# Mutations in an antibody Fv designed against an M48 family peptidase

Target, an M48 family peptidase from Chloroflexota: MDRTVLRSLVDCWAERLGATVRQVRVQRMRRKWASLSSKGTLTLAQDLLTLPQDLVEYAICHELLHQRFPDHSRGFQAMLSAWLPDWQARERRLMARMVS

Starting Fv, numbered sequentially along each chain: VH: EVQLQQSGPELVKPGASVKISCKASGYTLTVSFMNWMKQSPEKSLEWIGEIYTYSGSTTDNQKFKAKATLTVDKSSSTAYMQLKSLTSEDSAVYYCARGSRYYWGQGTSVTVSS VL: DIVLTQSPASLAVSLGQRATISCRASESLKGPLADRLQWYQQKPGQPPKVLIYAAKKLKSGVPARFSGSGSGTDFSLNIHPVEEDDIAMYFCQQGVTPRPTFGGGTKLEIK

Predicted complex (target, then binder):
Amino acid sequence: MDRTVLRSLVDCWAERLGATVRQVRVQRMRRKWASLSSKGTLTLAQDLLTLPQDLVEYAICHELLHQRFPDHSRGFQAMLSAWLPDWQARERRLMARMVS
Amino acid sequence: EVQLQQSGPELVKPGASVKISCKASGYTLTVSFMNWMKQSPEKSLEWIGEIYTYSGSTTDNQKFKAKATLTVDKSSSTAYMQLKSLTSEDSAVYYCARGSRYYWGQGTSVTVSS
Amino acid sequence: DIVLTQSPASLAVSLGQRATISCRASESLKGPLADRLQWYQQKPGQPPKVLIYAAKKLKSGVPARFSGSGSGTDFSLNIHPVEEDDIAMYFCQQGVTPRPTFGGGTKLEIK
């Protein structure tokens, strides 16, 4: 995935969800596909960017919603279902790729 | 500068269809949500639906589900809304708007007359 | 659907005075990360133009005499001082859900 397209994707979903992202970084991550710092730095795994864009979108939405919902409570899942209705299918596909 | 250019006014007969275009310039229409709104005379704005330009996926207001079809042509950076089975109740100004409705097209007037 | 009720429907204000427009929501507009309310100005023959987003944040290029206040279900747009260029319709809009809705509008006139 092109870094220009990646930044557009992050900006699009941050705007849609009303989230703040100050910086986007891409680096090697061993245990996570994405993380979001309290200072608004969204870090994405380098390997994530080799995956289909709909999985990248899921990882971004998931991390952005954690700004309000720190766990995977009913509230988190309800918001994710509202904004990304097929998220469970995307999650299953993404989790399958964690098995190397 | 982001600009959304809509197609011109439509005067049509009842029962006809119309296809309104919304061409984006100043950015590429690769990863965006394009919204459509209806504004009837003397009424508030109503949201018709949106299309995610990357996948072509839509989210529709059920009120307009049978009336409006949203599409996008990424190669021309143009979004479309087709309105079918037009009645006088469909006479309105229709707007496209990007994202969370920060940038709007100039509007397309549709007049349905017998 | 979340209903947005604007008041008043029409408002006449003298130049230099304060105009206050109210928007009340049938449900909380607290979204994932911010209050999801926007204010628009619409002049005749023109599309709506965003003035305020996230309830209180001024859109770039909008004069500082416009301000937004409120939270939850009760919000206000303030214009002070009112200028002749402010004659327009004003709408609130919620985006706390994927299905946005709009207020009925408030017409601002100069006395």

All structures and outcomes here were computed predictions, and none was measured in a laboratory.

## 1. Heavy F33E/Y102E

Heavy F33E/Y102E scored far below the starting Fv, which remained the working design. Heavy F33 in CDR-H1 had rested against target C12, W13 and R16, and heavy Y102 in CDR-H3 against target E15. The variant could not be placed reliably. It plausibly suffered both from losing aromatic packing and from bringing a carboxylate toward an acidic residue.

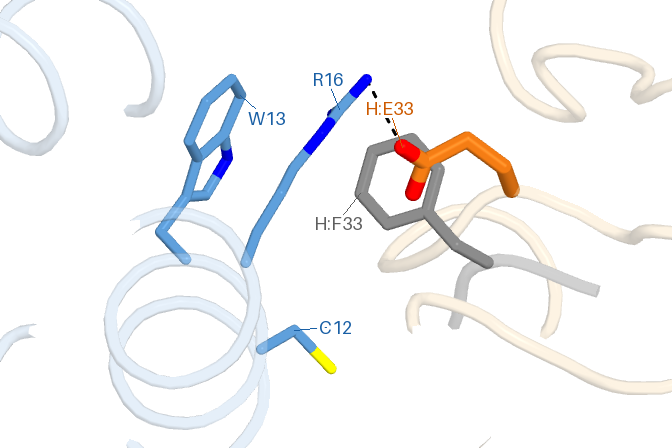
Heavy F33E beside target C12, W13 and R16, with the old side chain gray, the new one orange and target residues blue. Only one of the repeated predictions is pictured each time, with dashes for its possible hydrogen bonds; the discussion ignores those that don't recur across predictions.

## 2. Heavy Y52K and light K30R

Predicted binding was weaker with heavy Y52K and light K30R. The CDR-H2 tyrosine had packed against and hydrogen-bonded to target W13 and E57, whereas lysine lost these contacts and lay near target R90. In CDR-L1, light K30 had only grazed target R68, and its replacement brought a like charge close. Repulsion at either site may have compounded the lost packing.

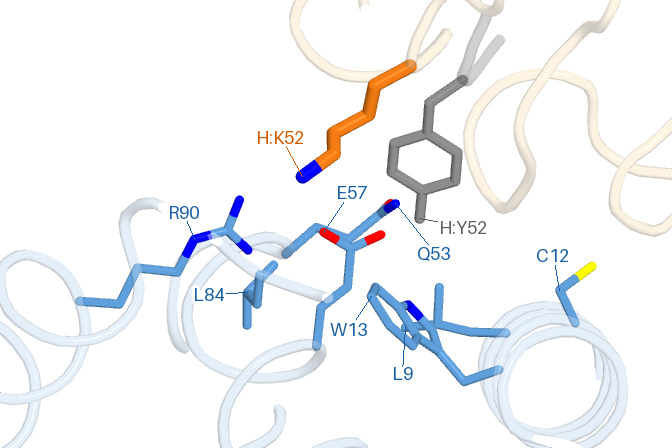
Heavy Y52K among target W13, Q53, E57 and R90.

## 3. Heavy Y54T/G99R/S100Y and light V96W

Heavy Y54T/G99R/S100Y with light V96W was predicted to destabilize the complex severely. Heavy Y54 had leaned on target Q53, and heavy S100 had hydrogen-bonded to the backbone of target E15. Heavy G99 and light V96 had just brushed target E15 and W83, respectively. No dependable arrangement emerged, perhaps because three much larger side chains crowded CDR-H3 and CDR-L3.

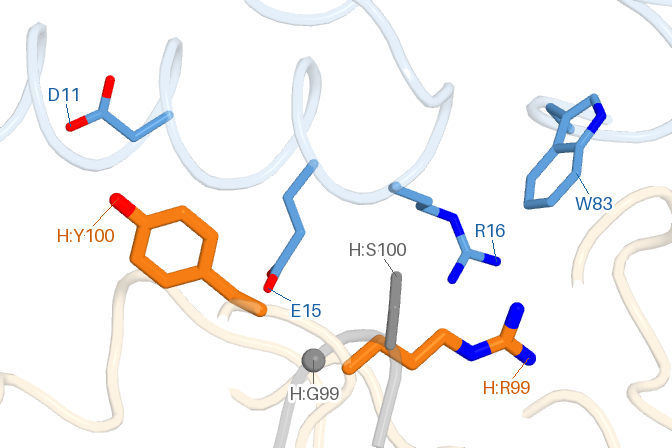
Heavy G99R/S100Y laid onto the earlier design's pose, with target D11, E15, R16 and W83.

## 4. Light P32D/P98W

Light P32D/P98W made predicted binding much weaker. Light P32 in CDR-L1 had sat against target L65 and M79, and light P98 in CDR-L3 against target A82 and W83. The new contacts were uncertain. A charge facing a nonpolar patch, the bulk of tryptophan and the loss of two loop-stiffening prolines were all possible causes.

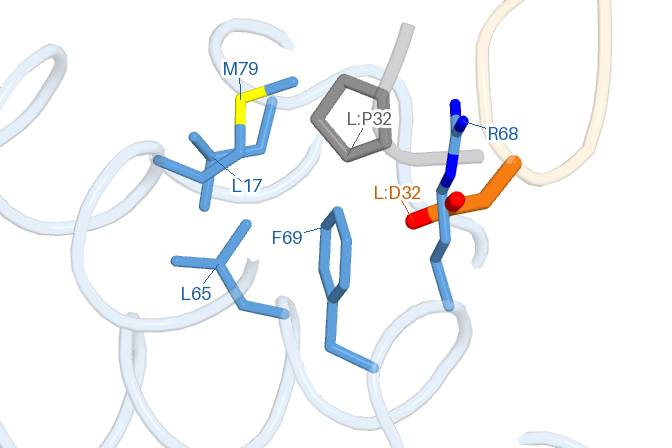
Light P32D overlaid on the earlier pose, near target L17, L65, R68 and M79.

## 5. Heavy Y52D and light R36P/T97S/P98D

The variant carrying heavy Y52D and light R36P/T97S/P98D scored far below the working design. It removed the ring beside target W13 and E57, the CDR-L1 arginine that bonded to the target R16 backbone, and the proline against target A82 and W83. Light T97 had scarcely reached the target. With no trustworthy pose, the loss could not be assigned, although aspartate seemed ill suited to a position facing target E57.

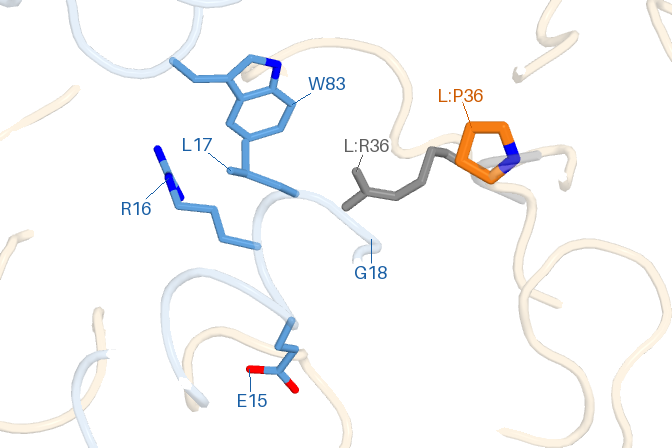
Light R36P superimposed on the earlier pose, with target E15, R16, L17 and G18.

## 6. Heavy E50T and light R36E

Combining heavy E50T with light R36E was predicted to destabilize the complex greatly. Both original residues had engaged target R16: heavy E50 in CDR-H2 through a salt bridge, and light R36 through a hydrogen bond to its backbone. The variant's placement was unresolved, but disturbing both partners of one arginine offered a likely explanation.

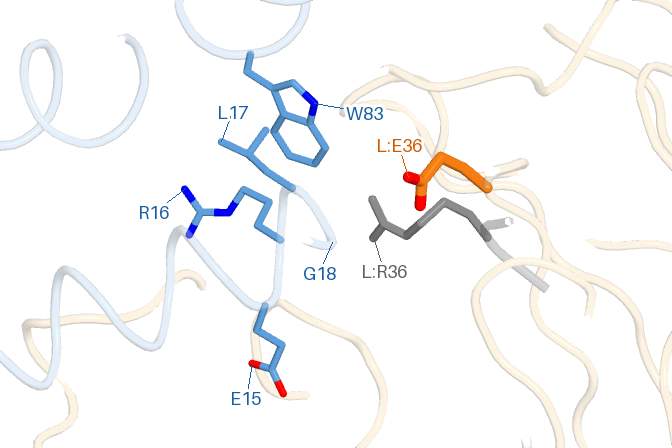
Light R36E beside target E15, R16, G18 and W83.

## 7. Heavy E50R/Y102H

With heavy E50R/Y102H, predicted binding was far weaker. The glutamate paired with target R16 became positive, and the tyrosine against target E15 became a smaller ring. No reliable geometry was obtained. Turning an attraction into a repulsion was the simplest interpretation, though the charge reversal was not tested alone.

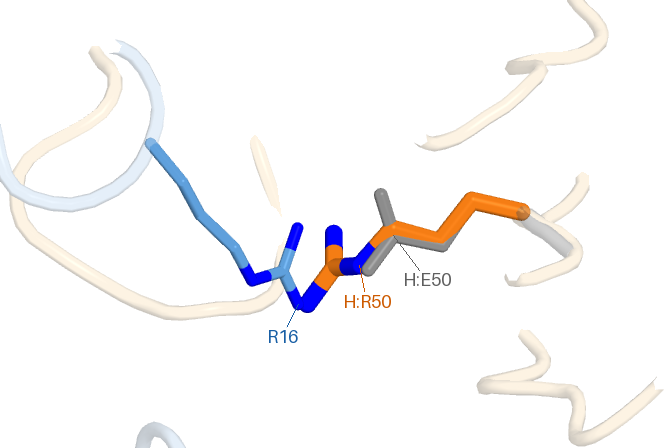
Heavy E50R laid onto the earlier pose beside target R16.

## 8. Heavy G99M and light P98L

Heavy G99M with light P98L scored below the working design. Methionine found no lasting partner where glycine had skimmed target E15, and leucine shifted the CDR-L3 contact from target A82 and W83 to W83 and P85. Heavy R101 gained a salt bridge to target E15, but heavy Y102 left that residue, and light G31 and L33 lost contacts with target R68 and A19. The rearrangement apparently cost more than it returned.

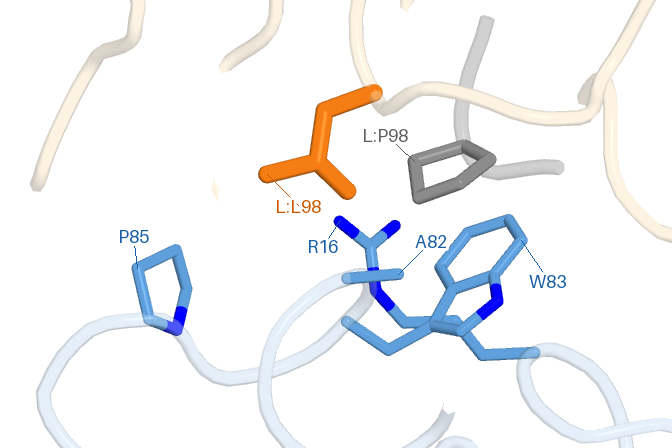
Light P98L with target R16, A82, W83 and P85.

## 9. Heavy F33Y/T53A

Heavy F33Y/T53A was predicted to destabilize the complex. Where phenylalanine had covered target C12, W13 and R16, tyrosine met only R16. Heavy position 53 had no persistent target contact before or after. The added hydroxyl may have displaced the ring, although an indirect effect of alanine on CDR-H2 was also possible.

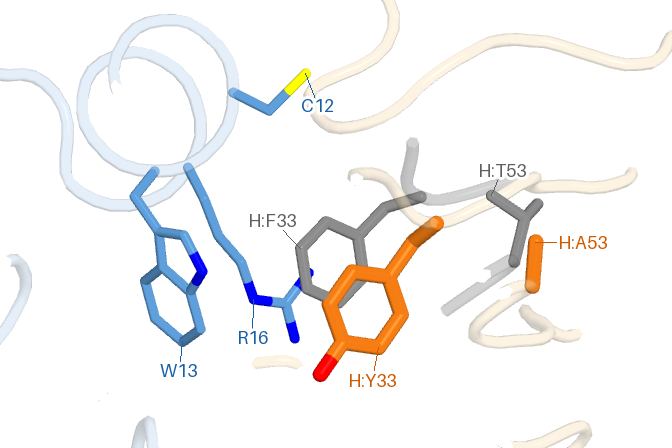
Heavy F33Y/T53A with target C12, W13 and R16.

## 10. Heavy E50P/Y52R and light K30R/R36L

Predicted binding became much weaker with heavy E50P/Y52R and light K30R/R36L. The mutations removed both polar partners of target R16 and the ring against target W13 and E57, while keeping a positive charge at the position next to target R68. The Fv had no well-defined placement, and too much had changed to single out a cause.

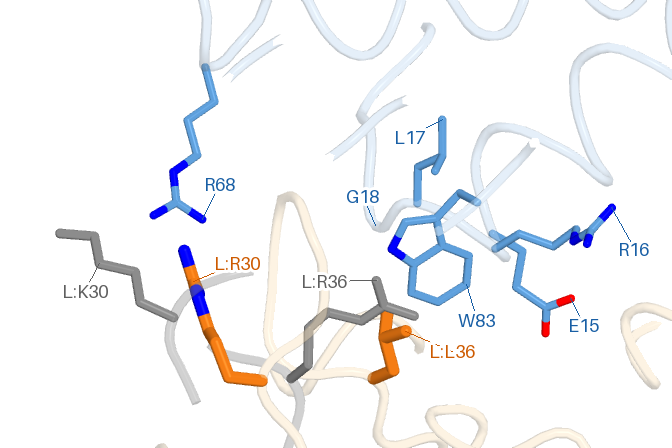
Light K30R/R36L with target E15, R16, G18 and R68.

## 11. Heavy F33Y/Y52N

Heavy F33Y/Y52N scored above the starting Fv and became the working design. Heavy Y33 lay against target W13 and R16, without the former contact with C12. Heavy N52 kept a hydrogen bond to target E57 while giving up the tyrosine's other contacts, and light G31 lost its backbone bond to target R68.

These contacts did not explain the gain. Since heavy F33Y had also appeared in the weaker variant 9, either asparagine helped by itself or the pair fitted together, with a smaller neighbor leaving room for the new hydroxyl.

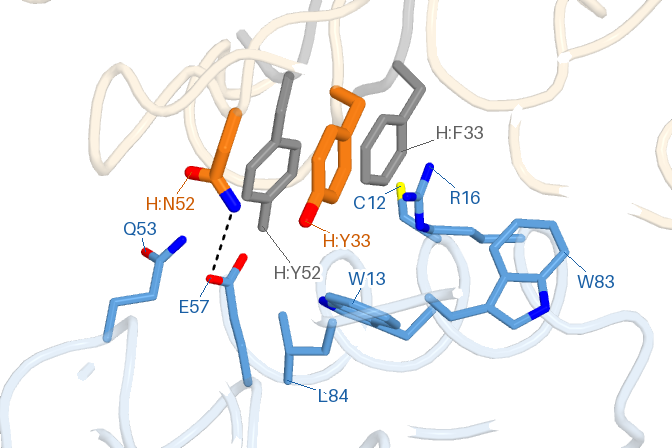
Heavy F33Y/Y52N among target C12, W13, R16 and E57.

## 12. Heavy S100D/Y102F

Adding heavy S100D/Y102F gave weaker predicted binding. Aspartate still touched target E15 but lacked the serine's hydrogen bond to its backbone, and phenylalanine did not maintain the tyrosine's contact with the same residue. An acid beside this glutamate was probably unfavorable, and the missing tyrosine hydroxyl may also have mattered.

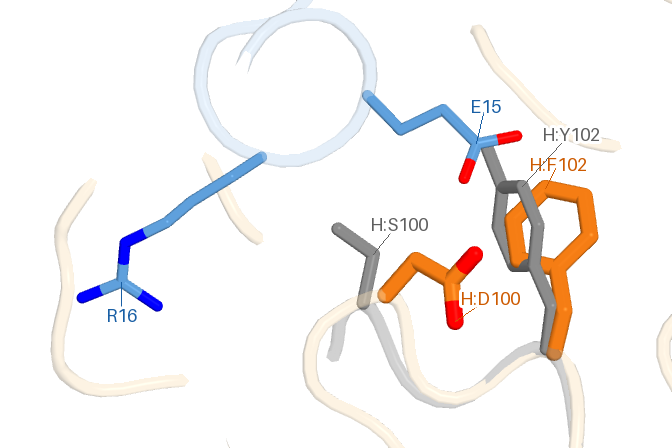
Heavy S100D/Y102F beside target E15 and R16.

## 13. Light K30L/P32V/A34N/R36Q

Light K30L/P32V/A34N/R36Q was predicted to stabilize the complex, and all four mutations were carried forward. Light P32 had touched target R68 and M79; valine also reached L17, A19, L65 and Q67 and formed a main-chain hydrogen bond with target L17. At two previously unengaged positions, light L30 bonded through its backbone to target R68, and light N34 bonded to the target G18 backbone through both main chain and side chain. Light Q36 kept the bond to the target R16 backbone and added one to that of E15.

Light G31 and L33 also gained backbone bonds, although heavy S100 lost its hold on target E15. Replacing proline freed a backbone NH and may have let CDR-L1 settle along the target, but no mutation could be credited individually.

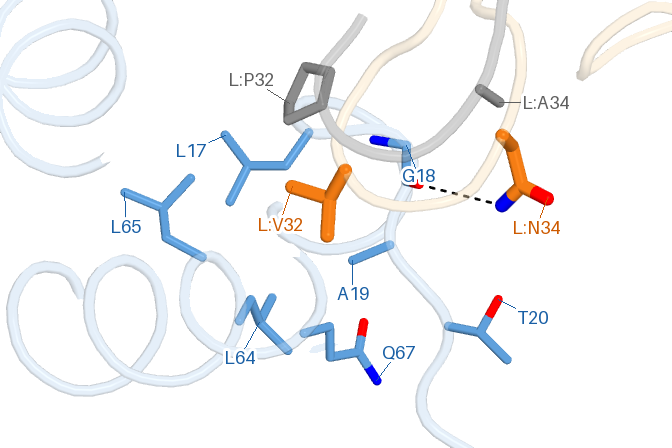
Light P32V/A34N with target L17, G18, A19, L65 and Q67.

## 14. Heavy T53P/Y102R

Predicted binding was stronger with heavy T53P/Y102R, which joined the working design. Arginine preserved the tyrosine's packing against target E15 and added a salt bridge. Heavy position 53 remained out of steady contact, yet hydrogen bonds appeared from heavy N52 to target E57, from heavy Y54 to the target Q53 backbone, and from heavy S100 to target E15. Charge pairing and a stiffer CDR-H2 could each have contributed.

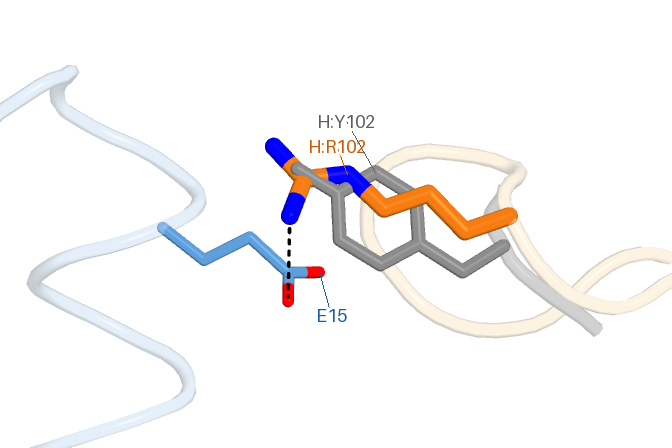
Heavy Y102R beside target E15.

## 15. Heavy N52F/R98M and light L30R/N34E

Heavy N52F/R98M with light L30R/N34E scored below the working design. Phenylalanine traded the hydrogen bond to target E57 for packing against L9 and Q53, while heavy Y33 slipped off target W13. Methionine lost the arginine's faint contact with target C12. Light R30 placed a like charge against target R68, and light E34 kept only the main-chain bond to target G18. Repulsion and lost hydrogen bonds probably outweighed the new packing.

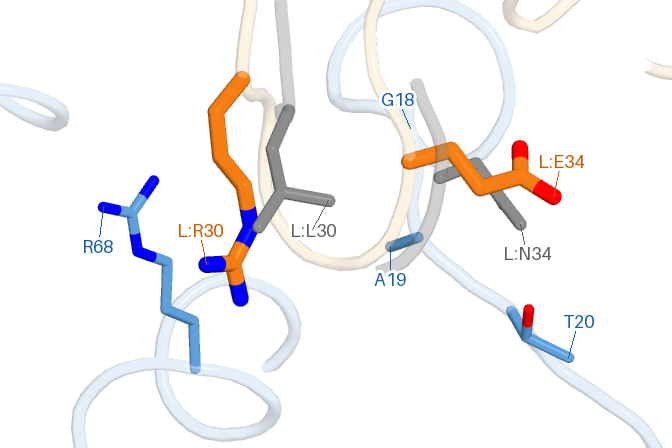
Light L30R/N34E with target G18, A19, T20 and R68.

## 16. Light Q36R/G95I

Light Q36R/G95I was predicted to destabilize the complex. The restored arginine bonded to the backbone of target E15 but not R16, whereas glutamine had reached both. Isoleucine, like glycine, only skirted target R16 and W83, and light V32 lost contact with target M79. Glutamine may have suited the remodelled loop better, or the added bulk in CDR-L3 may have disturbed it.

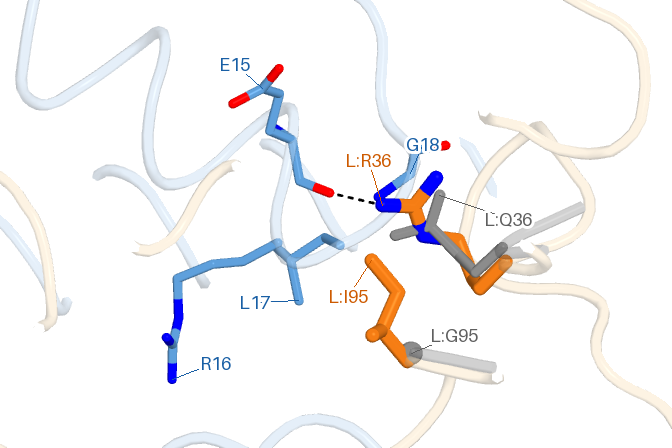
Light Q36R/G95I with target E15, R16, L17 and G18.

## 17. Heavy T28I/S100V

Heavy T28I/S100V left predicted binding essentially unchanged and was not retained. Isoleucine in CDR-H1 turned a glancing contact with target V5 into packing against T4 and V5. Valine lay against target E15 and R16 but could not supply the serine's hydrogen bond, and heavy N52 lost its bond to target E57. Nonpolar gains seemed to balance polar losses.

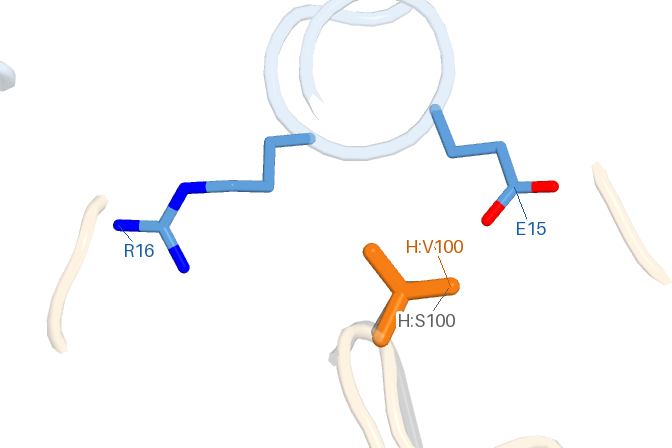
Heavy S100V beside target E15 and R16.

## 18. Heavy N52I and light G31T

Heavy N52I with light G31T scored far below the working design. Asparagine had hydrogen-bonded to target E57, and the glycine backbone to target R68. The variant could not be positioned with confidence. Isoleucine lacked a polar group, and threonine may have resisted a backbone conformation open to glycine, but the two effects were not separated.

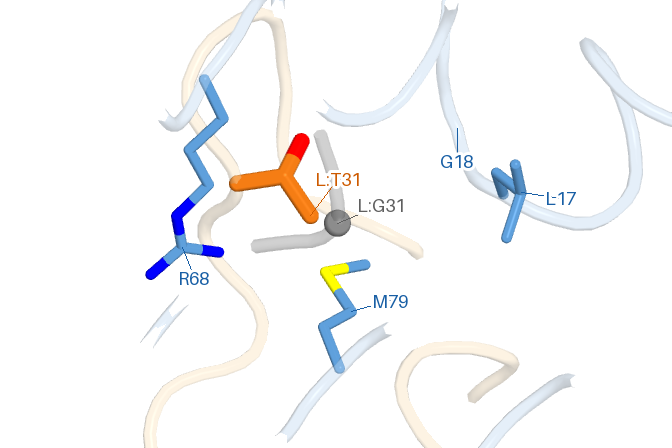
Light G31T overlaid on the earlier pose, with target L17, G18, R68 and M79.

## The final design and the preferences of the target

The best design was variant 14, which carried heavy F33Y/Y52N/T53P/Y102R and light K30L/P32V/A34N/R36Q. It scored far above the starting Fv, and its interface was predicted with confidence.

Final sequence: VH: EVQLQQSGPELVKPGASVKISCKASGYTLTVSYMNWMKQSPEKSLEWIGEINPYSGSTTDNQKFKAKATLTVDKSSSTAYMQLKSLTSEDSAVYYCARGSRRYWGQGTSVTVSS VL: DIVLTQSPASLAVSLGQRATISCRASESLLGVLNDQLQWYQQKPGQPPKVLIYAAKKLKSGVPARFSGSGSGTDFSLNIHPVEEDDIAMYFCQQGVTPRPTFGGGTKLEIK

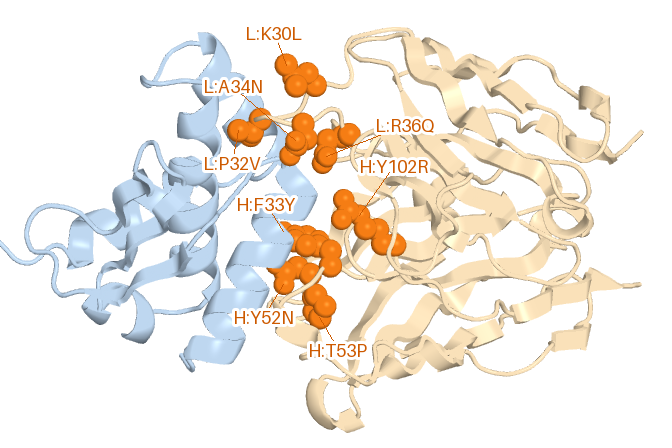
The whole final complex, with the target pale blue, the binder pale orange and side chains that differ from the start as orange spheres.

On the heavy chain, the predictions favored complementary charges around an aromatic contact: glutamate at 50 for target R16, arginine at 102 for target E15, and a ring at 33 against target W13 and R16. Tyrosine at heavy 33 did best alongside a small neutral amide at 52, facing target E57. Heavy V31 covered target S8 and L9, and heavy Y54 met target Q53. Heavy position 100 appeared to tolerate serine or valine.

On the light chain, they favored a CDR-L1 able to hydrogen-bond along the target backbone from E15 to G18, with glycine at 31, a compact hydrophobic residue at 32 against target L17, L65 and M79, and neutral amides at 34 and 36. Proline remained preferred at light 98, against target A82 and W83.

The predictions disfavored acids facing target E15 or E57, arginine at light 30 beside target R68, loss of the salt bridge to target R16, and larger residues in place of heavy G99 or light G31 and G95. Because every variant combined mutations, these preferences were inferences from combinations rather than isolated effects.